The target is the regulator of nucleoside diphosphate kinase from Hyphomicrobiales, or one domain of it: MSVKYETKLPEIFIGDKDFEQLNNIAEAATNAASDVADQLMDELERAVIVPQTKLSDEVVQMGSYVSFITSDGFDRSFQLVLPRDADVSNGKISILTPIGAALIGLSGGQTIPWKTSDGRILDLTVRTVSQVPPPWC

The starting binder is a nanobody: QVQLVESGGGLVQPGGSLRLSCAASGFTFSDYGMIWVRQAPGKGPEWIAYISKHGYKIRDDSTKGRFTISRDNAKNTLYLQMTSLKPEDTALYYCARGKRNVGTYEYRGPGTQVTVSS

Here is the predicted structure of the unmutated complex.
Amino acid sequence: MSVKYETKLPEIFIGDKDFEQLNNIAEAATNAASDVADQLMDELERAVIVPQTKLSDEVVQMGSYVSFITSDGFDRSFQLVLPRDADVSNGKISILTPIGAALIGLSGGQTIPWKTSDGRILDLTVRTVSQVPPPWC
Amino acid sequence: QVQLVESGGGLVQPGGSLRLSCAASGFTFSDYGMIWVRQAPGKGPEWIAYISKHGYKIRDDSTKGRFTISRDNAKNTLYLQMTSLKPEDTALYYCARGKRNVGTYEYRGPGTQVTVSS
């Protein structure tokens, strides 16, 4: 289920290599993932594209370790990965999920509206971003 | 028409500071990301700092954190605060209206010369 954004959405920043890869993934998505692929395409369309080597490590990018909290108190951490690398039991969440697509390009402290699979709209706030495994992994 | 006019350059001793300004007109300044680019003699243009329309800053590490980009949307003005200047910072500095790909631009000013020399 794709999220429709208001005019005050936060800017997002995506590395140019990630941008190219994510476009290919979203375009190749089948009917089963078409809503999430549309959500991802919406994010990619509004992104500022940064040379990959100059993208700040404070920005959520492919492979990032992300901690977030939702407005209803859900607090989780995961590594953002490609669909083929997804492994929820080990904290690896696919970019082709509603949470994954919502977080790409955000930085710590930013909030974005997020529609759950059951139709509720929550605020999703990024707490921390790291490009290296946290010490407790 | 889009106009960008840089100022604040000049001759400065090593270790000195300068504040460059870029006056923008002919477009809605607050809708665009902005870039400082420099070009030293005999070299290609080098992107040094970007600021998004909402104030998020991306800088090239080559300046080692010595340069700070900022903007005042109420005054349609872009700034570059330069400190601890070195001879290798000698270049023509120009501002540009950024495109979606950071480091690319579609309009730039004529530039202001910064010369760092004893």

The site centres on a target strand carrying Val48, Ile49 and Val50. The binder's CDR3 pairs with Ile49 backbone to backbone and reaches the target's helical residues Phe19, Leu44 and Glu45. CDR2 covers target Glu11, Phe13, Val48 and Val50, while framework residues Trp47 and Asp60 meet target Lys54. Numbering runs sequentially along each chain and follows no antibody scheme.

All structures here are generated by a model, and all effects on binding are predictions from scoring them, not measurements. Each mutant is made from, and compared with, the template, meaning the best design so far.

## Ile58→Val

In CDR2, Ile58 rests against target Val50. What comes of shortening it by one carbon?

The modelled interaction gets stronger, and this mutant becomes the template. Val58 still touches target Val50, while binder Tyr56 gains contact with target Ser56 and Val59, including a hydrogen bond to the Ser56 backbone. The smaller side chain may let that tyrosine settle closer.

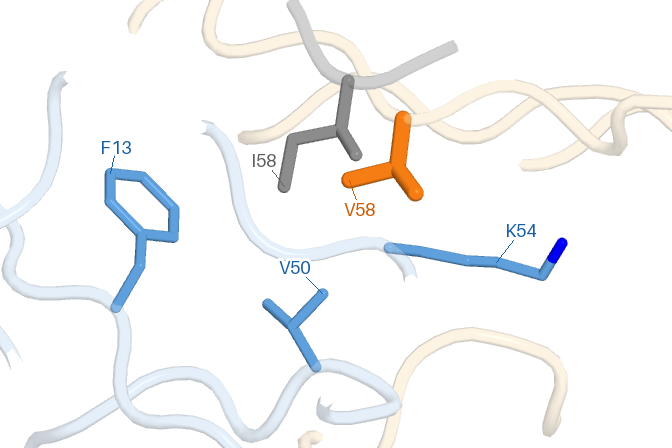
Ile58→Val beside target Phe13, Val50 and Lys54, with the old side chain gray, the new one orange and target residues blue. Throughout, dashed lines are the polar contacts of just the one model drawn; only those that persist from model to model count as bonds in the text.

## Arg100→Ile

Arg100 in CDR3 touches target Phe19 and Glu45, hydrogen-bonds to the backbone of Leu44, Glu45 and Ala47, and pairs its own backbone with Ile49. How does isoleucine fare here?

It ranks far lower, and the model cannot place the binder reliably. Isoleucine's side chain makes no hydrogen bonds, which probably leaves the target's backbone groups without a partner.

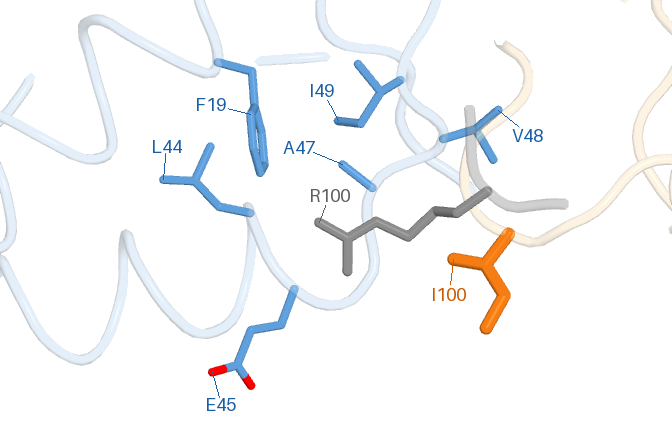
Arg100→Ile near target Phe19, Leu44, Glu45, Ala47 and Ile49.

## Tyr56→Leu

Binder Tyr56 lies against target Phe13, Ser56 and Val59 and hydrogen-bonds to the Ser56 backbone. What if leucine replaces it?

The edit is predicted to diminish binding sharply, and no dependable complex emerges. Leucine is hydrophobic, but it has no hydroxyl and probably too little reach to span this patch.

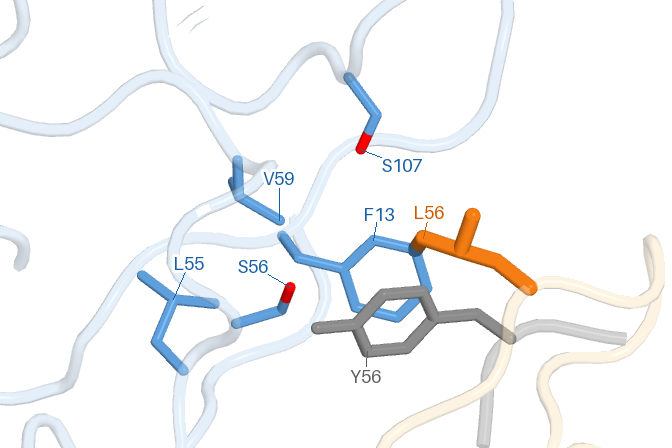
Tyr56→Leu with target Phe13, Ser56 and Val59.

## Arg100→Gly

Binder Arg100 bonds to target Ile49 through its backbone and to Leu44, Glu45 and Ala47 through its side chain. What happens with glycine in its place?

This mutant is far inferior by the score, and its position on the target is uncertain. Glycine removes every side-chain interaction and may also loosen CDR3.

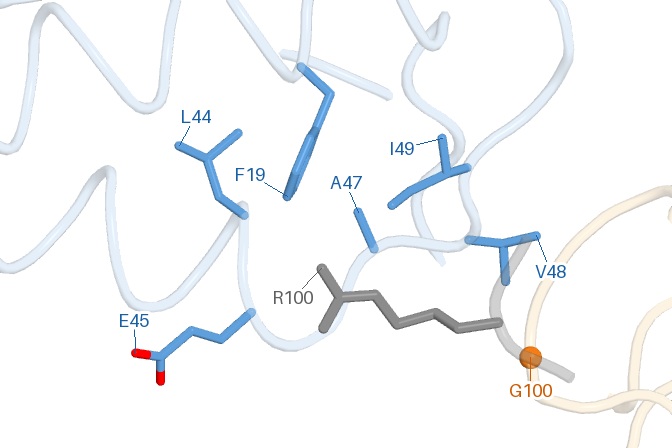
Arg100→Gly, laid onto the template's pose, near target Phe19, Leu44, Glu45 and Ala47.

## Ser52→Ile

Ser52 in CDR2 hydrogen-bonds to target Glu11 and touches Phe13. How does a larger, hydrophobic isoleucine compare?

By the model, the mutant is much less likely to bind, and it finds no clear seat on the target. The likely costs are the lost hydroxyl and added bulk beside a charged glutamate.

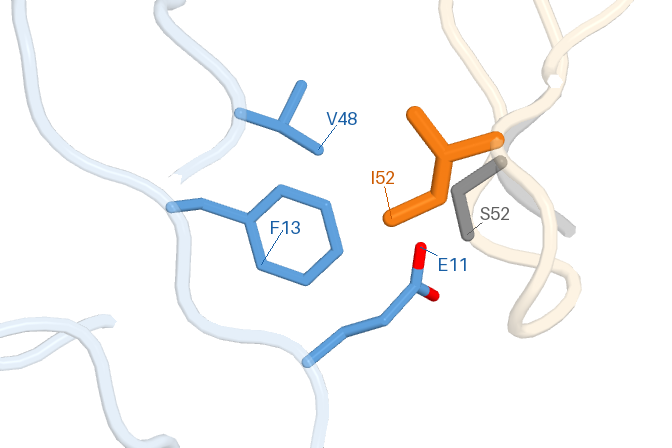
Ser52→Ile, laid onto the template's pose, with target Glu11, Phe13 and Val48.

## Tyr50→Ile

Binder Tyr50 leans on target Val48. What is the effect of exchanging its ring for isoleucine?

The modelled interaction gets much weaker, leaving no trustworthy arrangement of the chains. Hydrophobicity alone seems insufficient, perhaps because a short, branched side chain cannot cover target Val48 as a broad ring does.

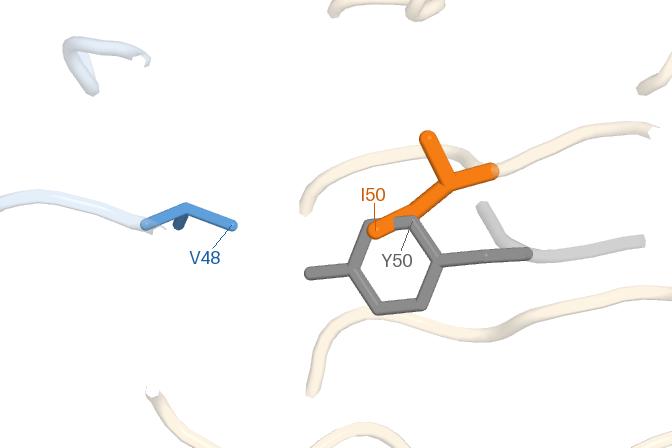
Tyr50→Ile next to target Val48.

## Tyr56→Ile

Binder Tyr56 spans target Phe13, Ser56 and Val59. What does isoleucine, which branches nearer the backbone than leucine, do here?

It ranks far below the template, with no reliable placement. The shared result with leucine suggests that losing the ring and hydroxyl matters more than where the replacement branches.

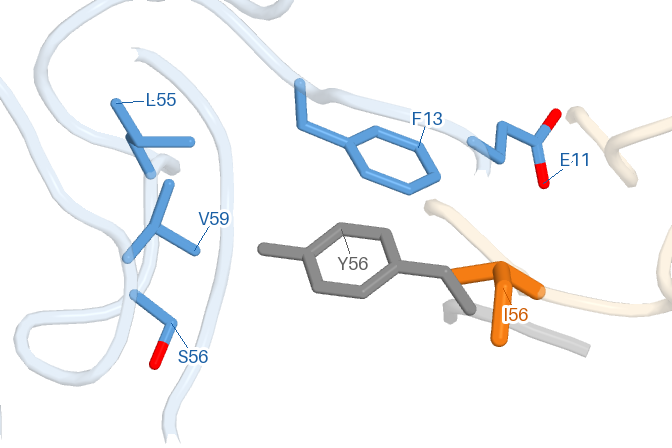
Tyr56→Ile among target Glu11, Phe13, Ser56 and Val59.

## Asn101→Phe

Asn101 in CDR3 touches target Ile49. What follows when its small amide becomes a phenyl ring?

The edit is predicted to boost binding greatly, and Phe101 joins Val58 in the template. The ring contacts target Phe19 as well as Ile49, while binder Arg100 loses its contact with Phe19. An aromatic side chain probably buries this nonpolar patch better than a polar amide can.

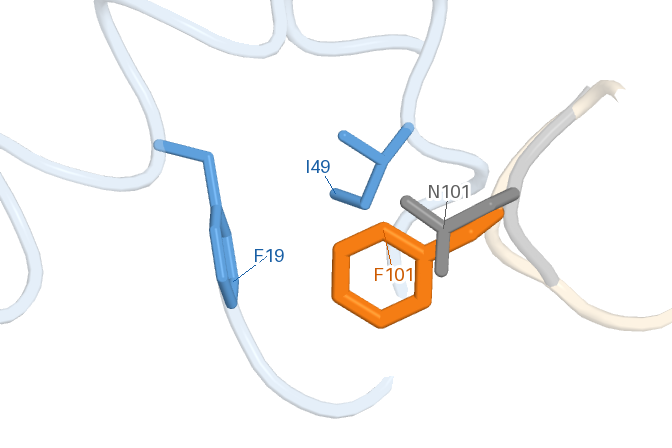
Asn101→Phe with target Phe19 and Ile49.

## Val102→Trp

Binder Val102 pairs its backbone with target Ile49 and nestles against Ile49, Val50 and Pro51. How does tryptophan do in this spot?

The mutant is far inferior by the score, and the model settles on no convincing complex. The bulky indole may push CDR3 away from the strand it pairs with.

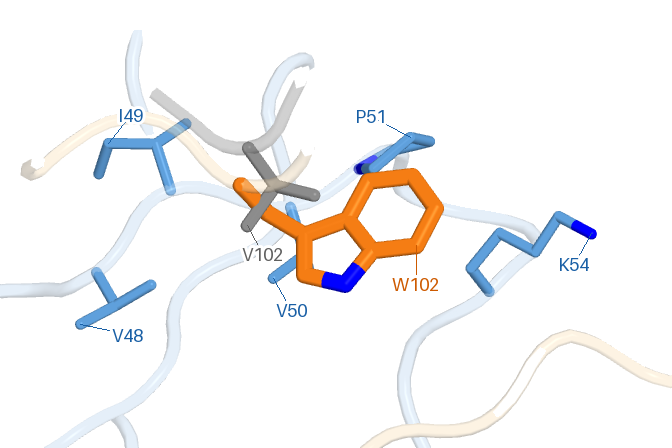
Val102→Trp beside target Ile49, Val50, Pro51 and Lys54.

## Arg100→Ile beside Phe101

With binder Phe101 covering target Phe19, Arg100 still touches target Glu45 and bonds to the backbone of Leu44, Glu45, Ala47 and Ile49. What does isoleucine do in this setting?

The modelled interaction again gets much weaker. This time the binder can be placed, but Ile100 retains only the backbone pairing with target Ile49. That supports the idea that this position needs side-chain hydrogen bonding.

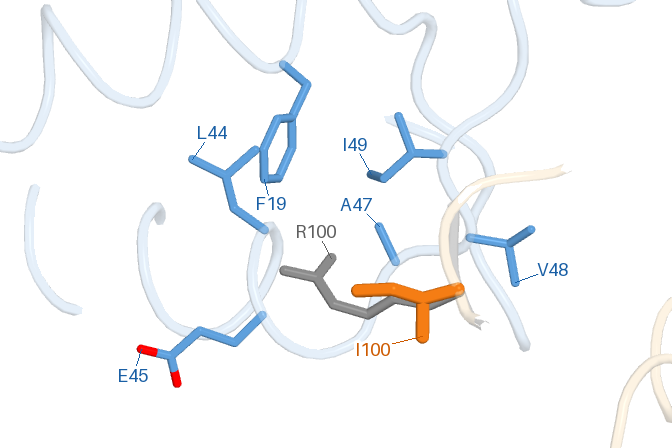
Arg100→Ile with target Leu44, Glu45, Ala47 and Ile49.

## Val102→Met

Binder Val102 sits against target Ile49, Val50 and Pro51. What about methionine, which is slimmer and more flexible than tryptophan?

It ranks far lower than valine, and the binder's placement is unresolved. Flexibility apparently does not offset the extra length, and valine's preference for an extended backbone may also help the strand pairing.

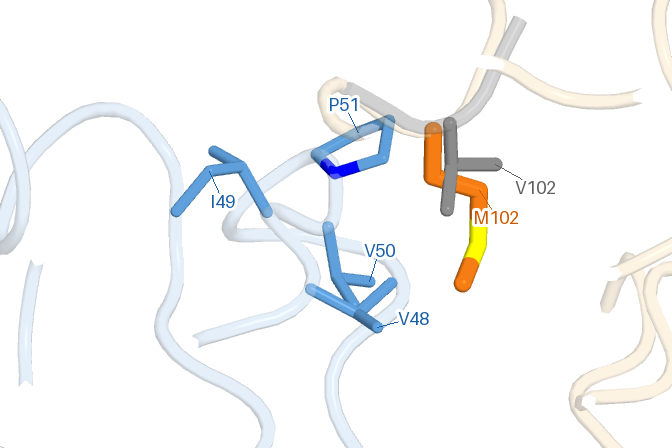
Val102→Met along target Val48, Ile49, Val50 and Pro51.

## Val58→Gln

In the current template, binder Val58 touches target Val50 and Lys54. What results from putting glutamine there?

Binding becomes much less likely, by the model, which offers no dependable structure. A longer, polar side chain probably suits neither target Val50 nor the hydrocarbon stem of Lys54.

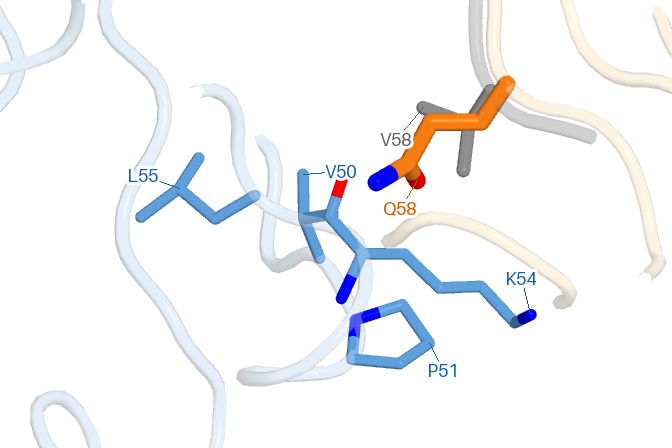
Val58→Gln, laid onto the template's pose, near target Val50, Pro51, Lys54 and Leu55.

## Ser52→Val

Binder Ser52 bonds to target Glu11 and lies against Phe13. How does valine, a size down from isoleucine, fare?

Predicted binding diminishes steeply, with no clear docking arrangement. Both replacements are branched and lack a hydroxyl, so crowding and the lost hydrogen bond cannot be separated as causes.

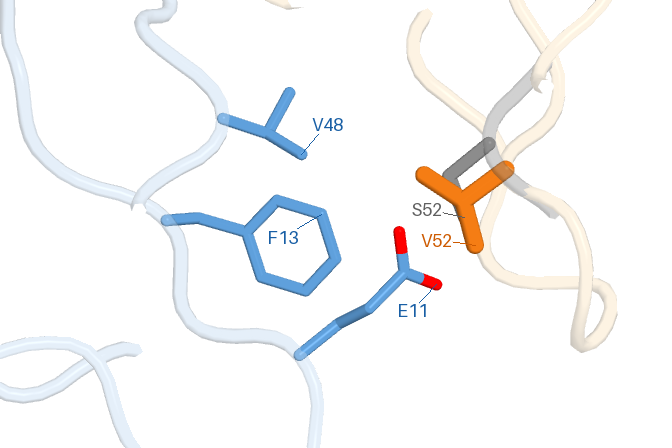
Ser52→Val beside target Glu11, Phe13 and Val48.

## Tyr56→Pro

Binder Tyr56 still contacts target Phe13, Ser56 and Val59. What happens when it becomes proline?

The mutant is far inferior by the score and cannot be positioned with confidence. Proline removes the aromatic ring and hydroxyl, and its constrained backbone may also distort CDR2.

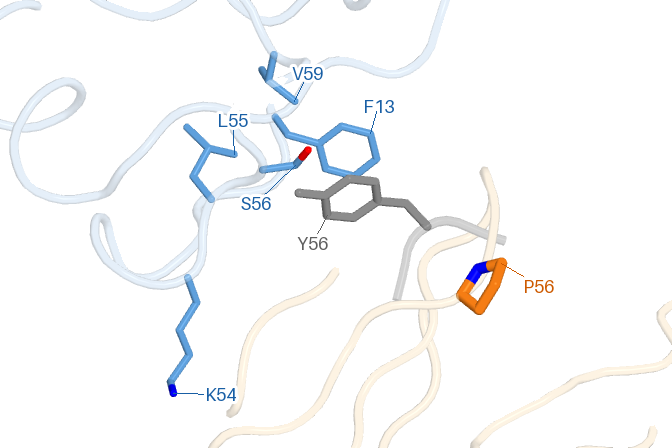
Tyr56→Pro, laid onto the template's pose, with target Phe13, Ser56 and Val59.

## Tyr56→Leu with Phe101 present

Binder Tyr56 covers target Phe13 and Val59 and bonds to the Ser56 backbone. How does leucine compare now that CDR3 carries Phe101?

It again ranks far lower. Leu56 touches target Phe13 but loses Ser56 and Val59, along with the hydrogen bond. This fits the inference that tyrosine's length and polar tip are what suit the position.

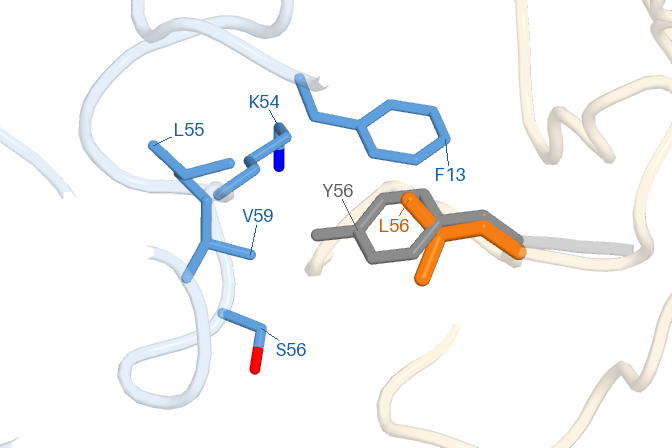
Tyr56→Leu near target Phe13, Leu55, Ser56 and Val59.

## Arg100→Asn

The side chain of binder Arg100 touches target Glu45 and bonds to the backbone of Leu44, Glu45 and Ala47. What does a short, neutral asparagine do instead?

The score is essentially unchanged, and the template keeps arginine. Asn100 bonds to the target's Glu45 backbone and still pairs with Ile49, but loses Leu44 and Ala47. Positive charge therefore seems dispensable if a hydrogen-bond donor remains, though the contacts do not explain why the lost bonds cost so little.

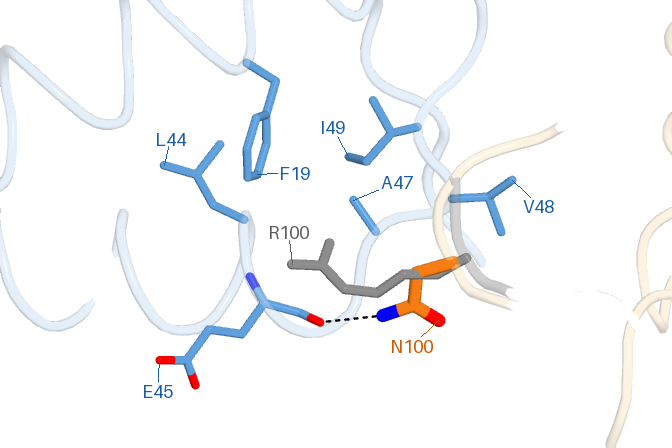
Arg100→Asn among target Leu44, Glu45, Ala47 and Ile49.

## Val102→Ile

Binder Val102 fits against target Ile49, Val50 and Pro51. What difference does isoleucine's one extra carbon make?

The modelled interaction gets much weaker. Ile102 keeps the backbone pairing and still touches target Val50 and Pro51, but now leans on Val48 in place of Ile49. So small a shift does not readily explain so large a loss, although all the larger residues tried here point to a tight fit.

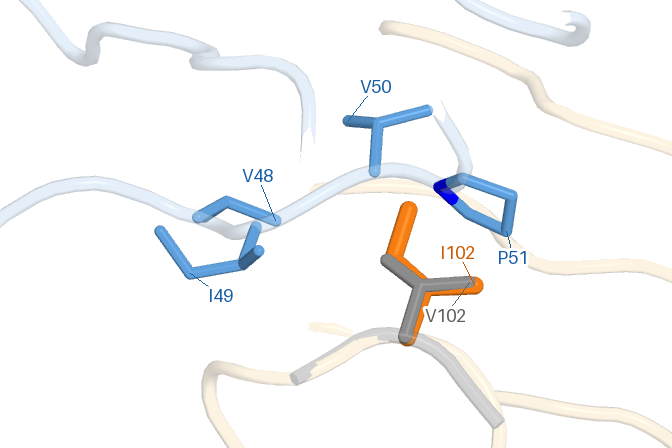
Val102→Ile with target Val48, Ile49, Val50 and Pro51.

## Arg100→Gln

Binder Arg100 rests on target Glu45 and bonds to the backbone of Leu44, Glu45, Ala47 and Ile49. How does glutamine, one carbon longer than asparagine, compare?

It ranks higher and enters the template. Gln100 keeps all those hydrogen bonds and rests on target Ile49 in place of Glu45. Its amide seems long enough to reach the backbone groups that asparagine misses, perhaps without the cost of confining a long, charged arginine.

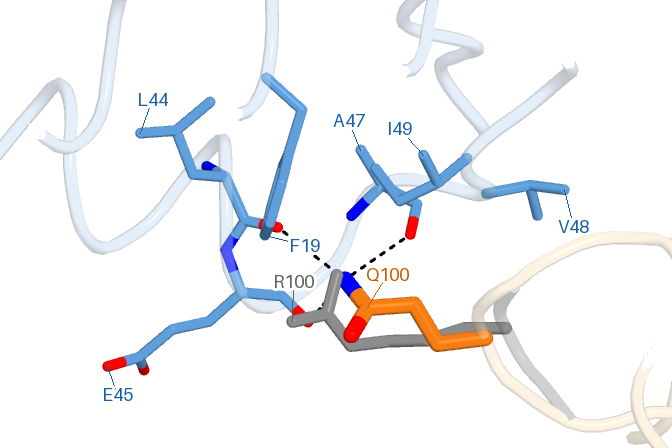
Arg100→Gln beside target Leu44, Glu45, Ala47 and Ile49.

## What the predictions favor

The best design carries Ile58→Val, Asn101→Phe and Arg100→Gln. It ranks far above the start, and its interface is predicted with confidence.

Its sequence is: QVQLVESGGGLVQPGGSLRLSCAASGFTFSDYGMIWVRQAPGKGPEWIAYISKHGYKVRDDSTKGRFTISRDNAKNTLYLQMTSLKPEDTALYYCARGKQFVGTYEYRGPGTQVTVSS

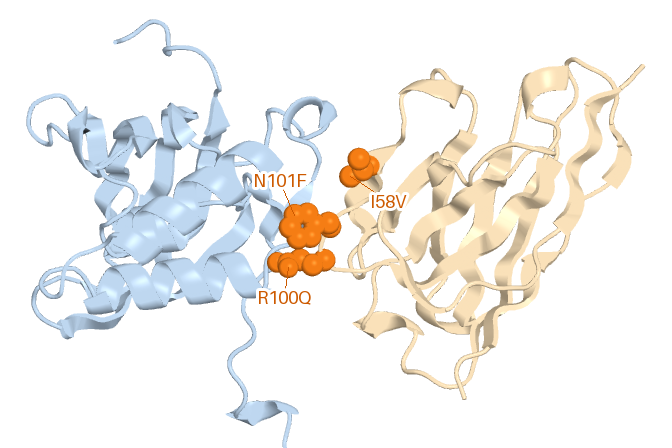
The final complex, with the target pale blue, the binder pale orange and the side chains that differ from the start as orange spheres.

In CDR3, the predictions favor backbone pairing between binder positions 100 and 102 and target Ile49. Position 100 needs a side chain that donates hydrogen bonds to the target backbone around Glu45: glutamine does best, with arginine and asparagine behind it. Position 101 favors phenylalanine over asparagine against target Phe19 and Ile49, and position 102 favors a compact valine.

In CDR2, they favor Tyr50 on target Val48, a small, polar Ser52 at target Glu11, Tyr56 reaching from target Phe13 to Ser56 and Val59, and a small, hydrophobic Val58 on target Val50. Binder Lys53 and His54 also meet target Glu11, and binder Trp47 touches target Lys54, which forms salt bridges with binder Asp60 and Asp61. No mutant tests these supporting contacts.

The edits to avoid, by the model, are isoleucine or glycine at binder position 100, larger residues at 102, branched hydrophobic residues at 52, glutamine at 58, and aliphatic replacements for Tyr50 or Tyr56. Added hydrophobic bulk appears to help where it covers a nonpolar patch with room to spare, and to hurt where it displaces a hydrogen bond or crowds the paired strand.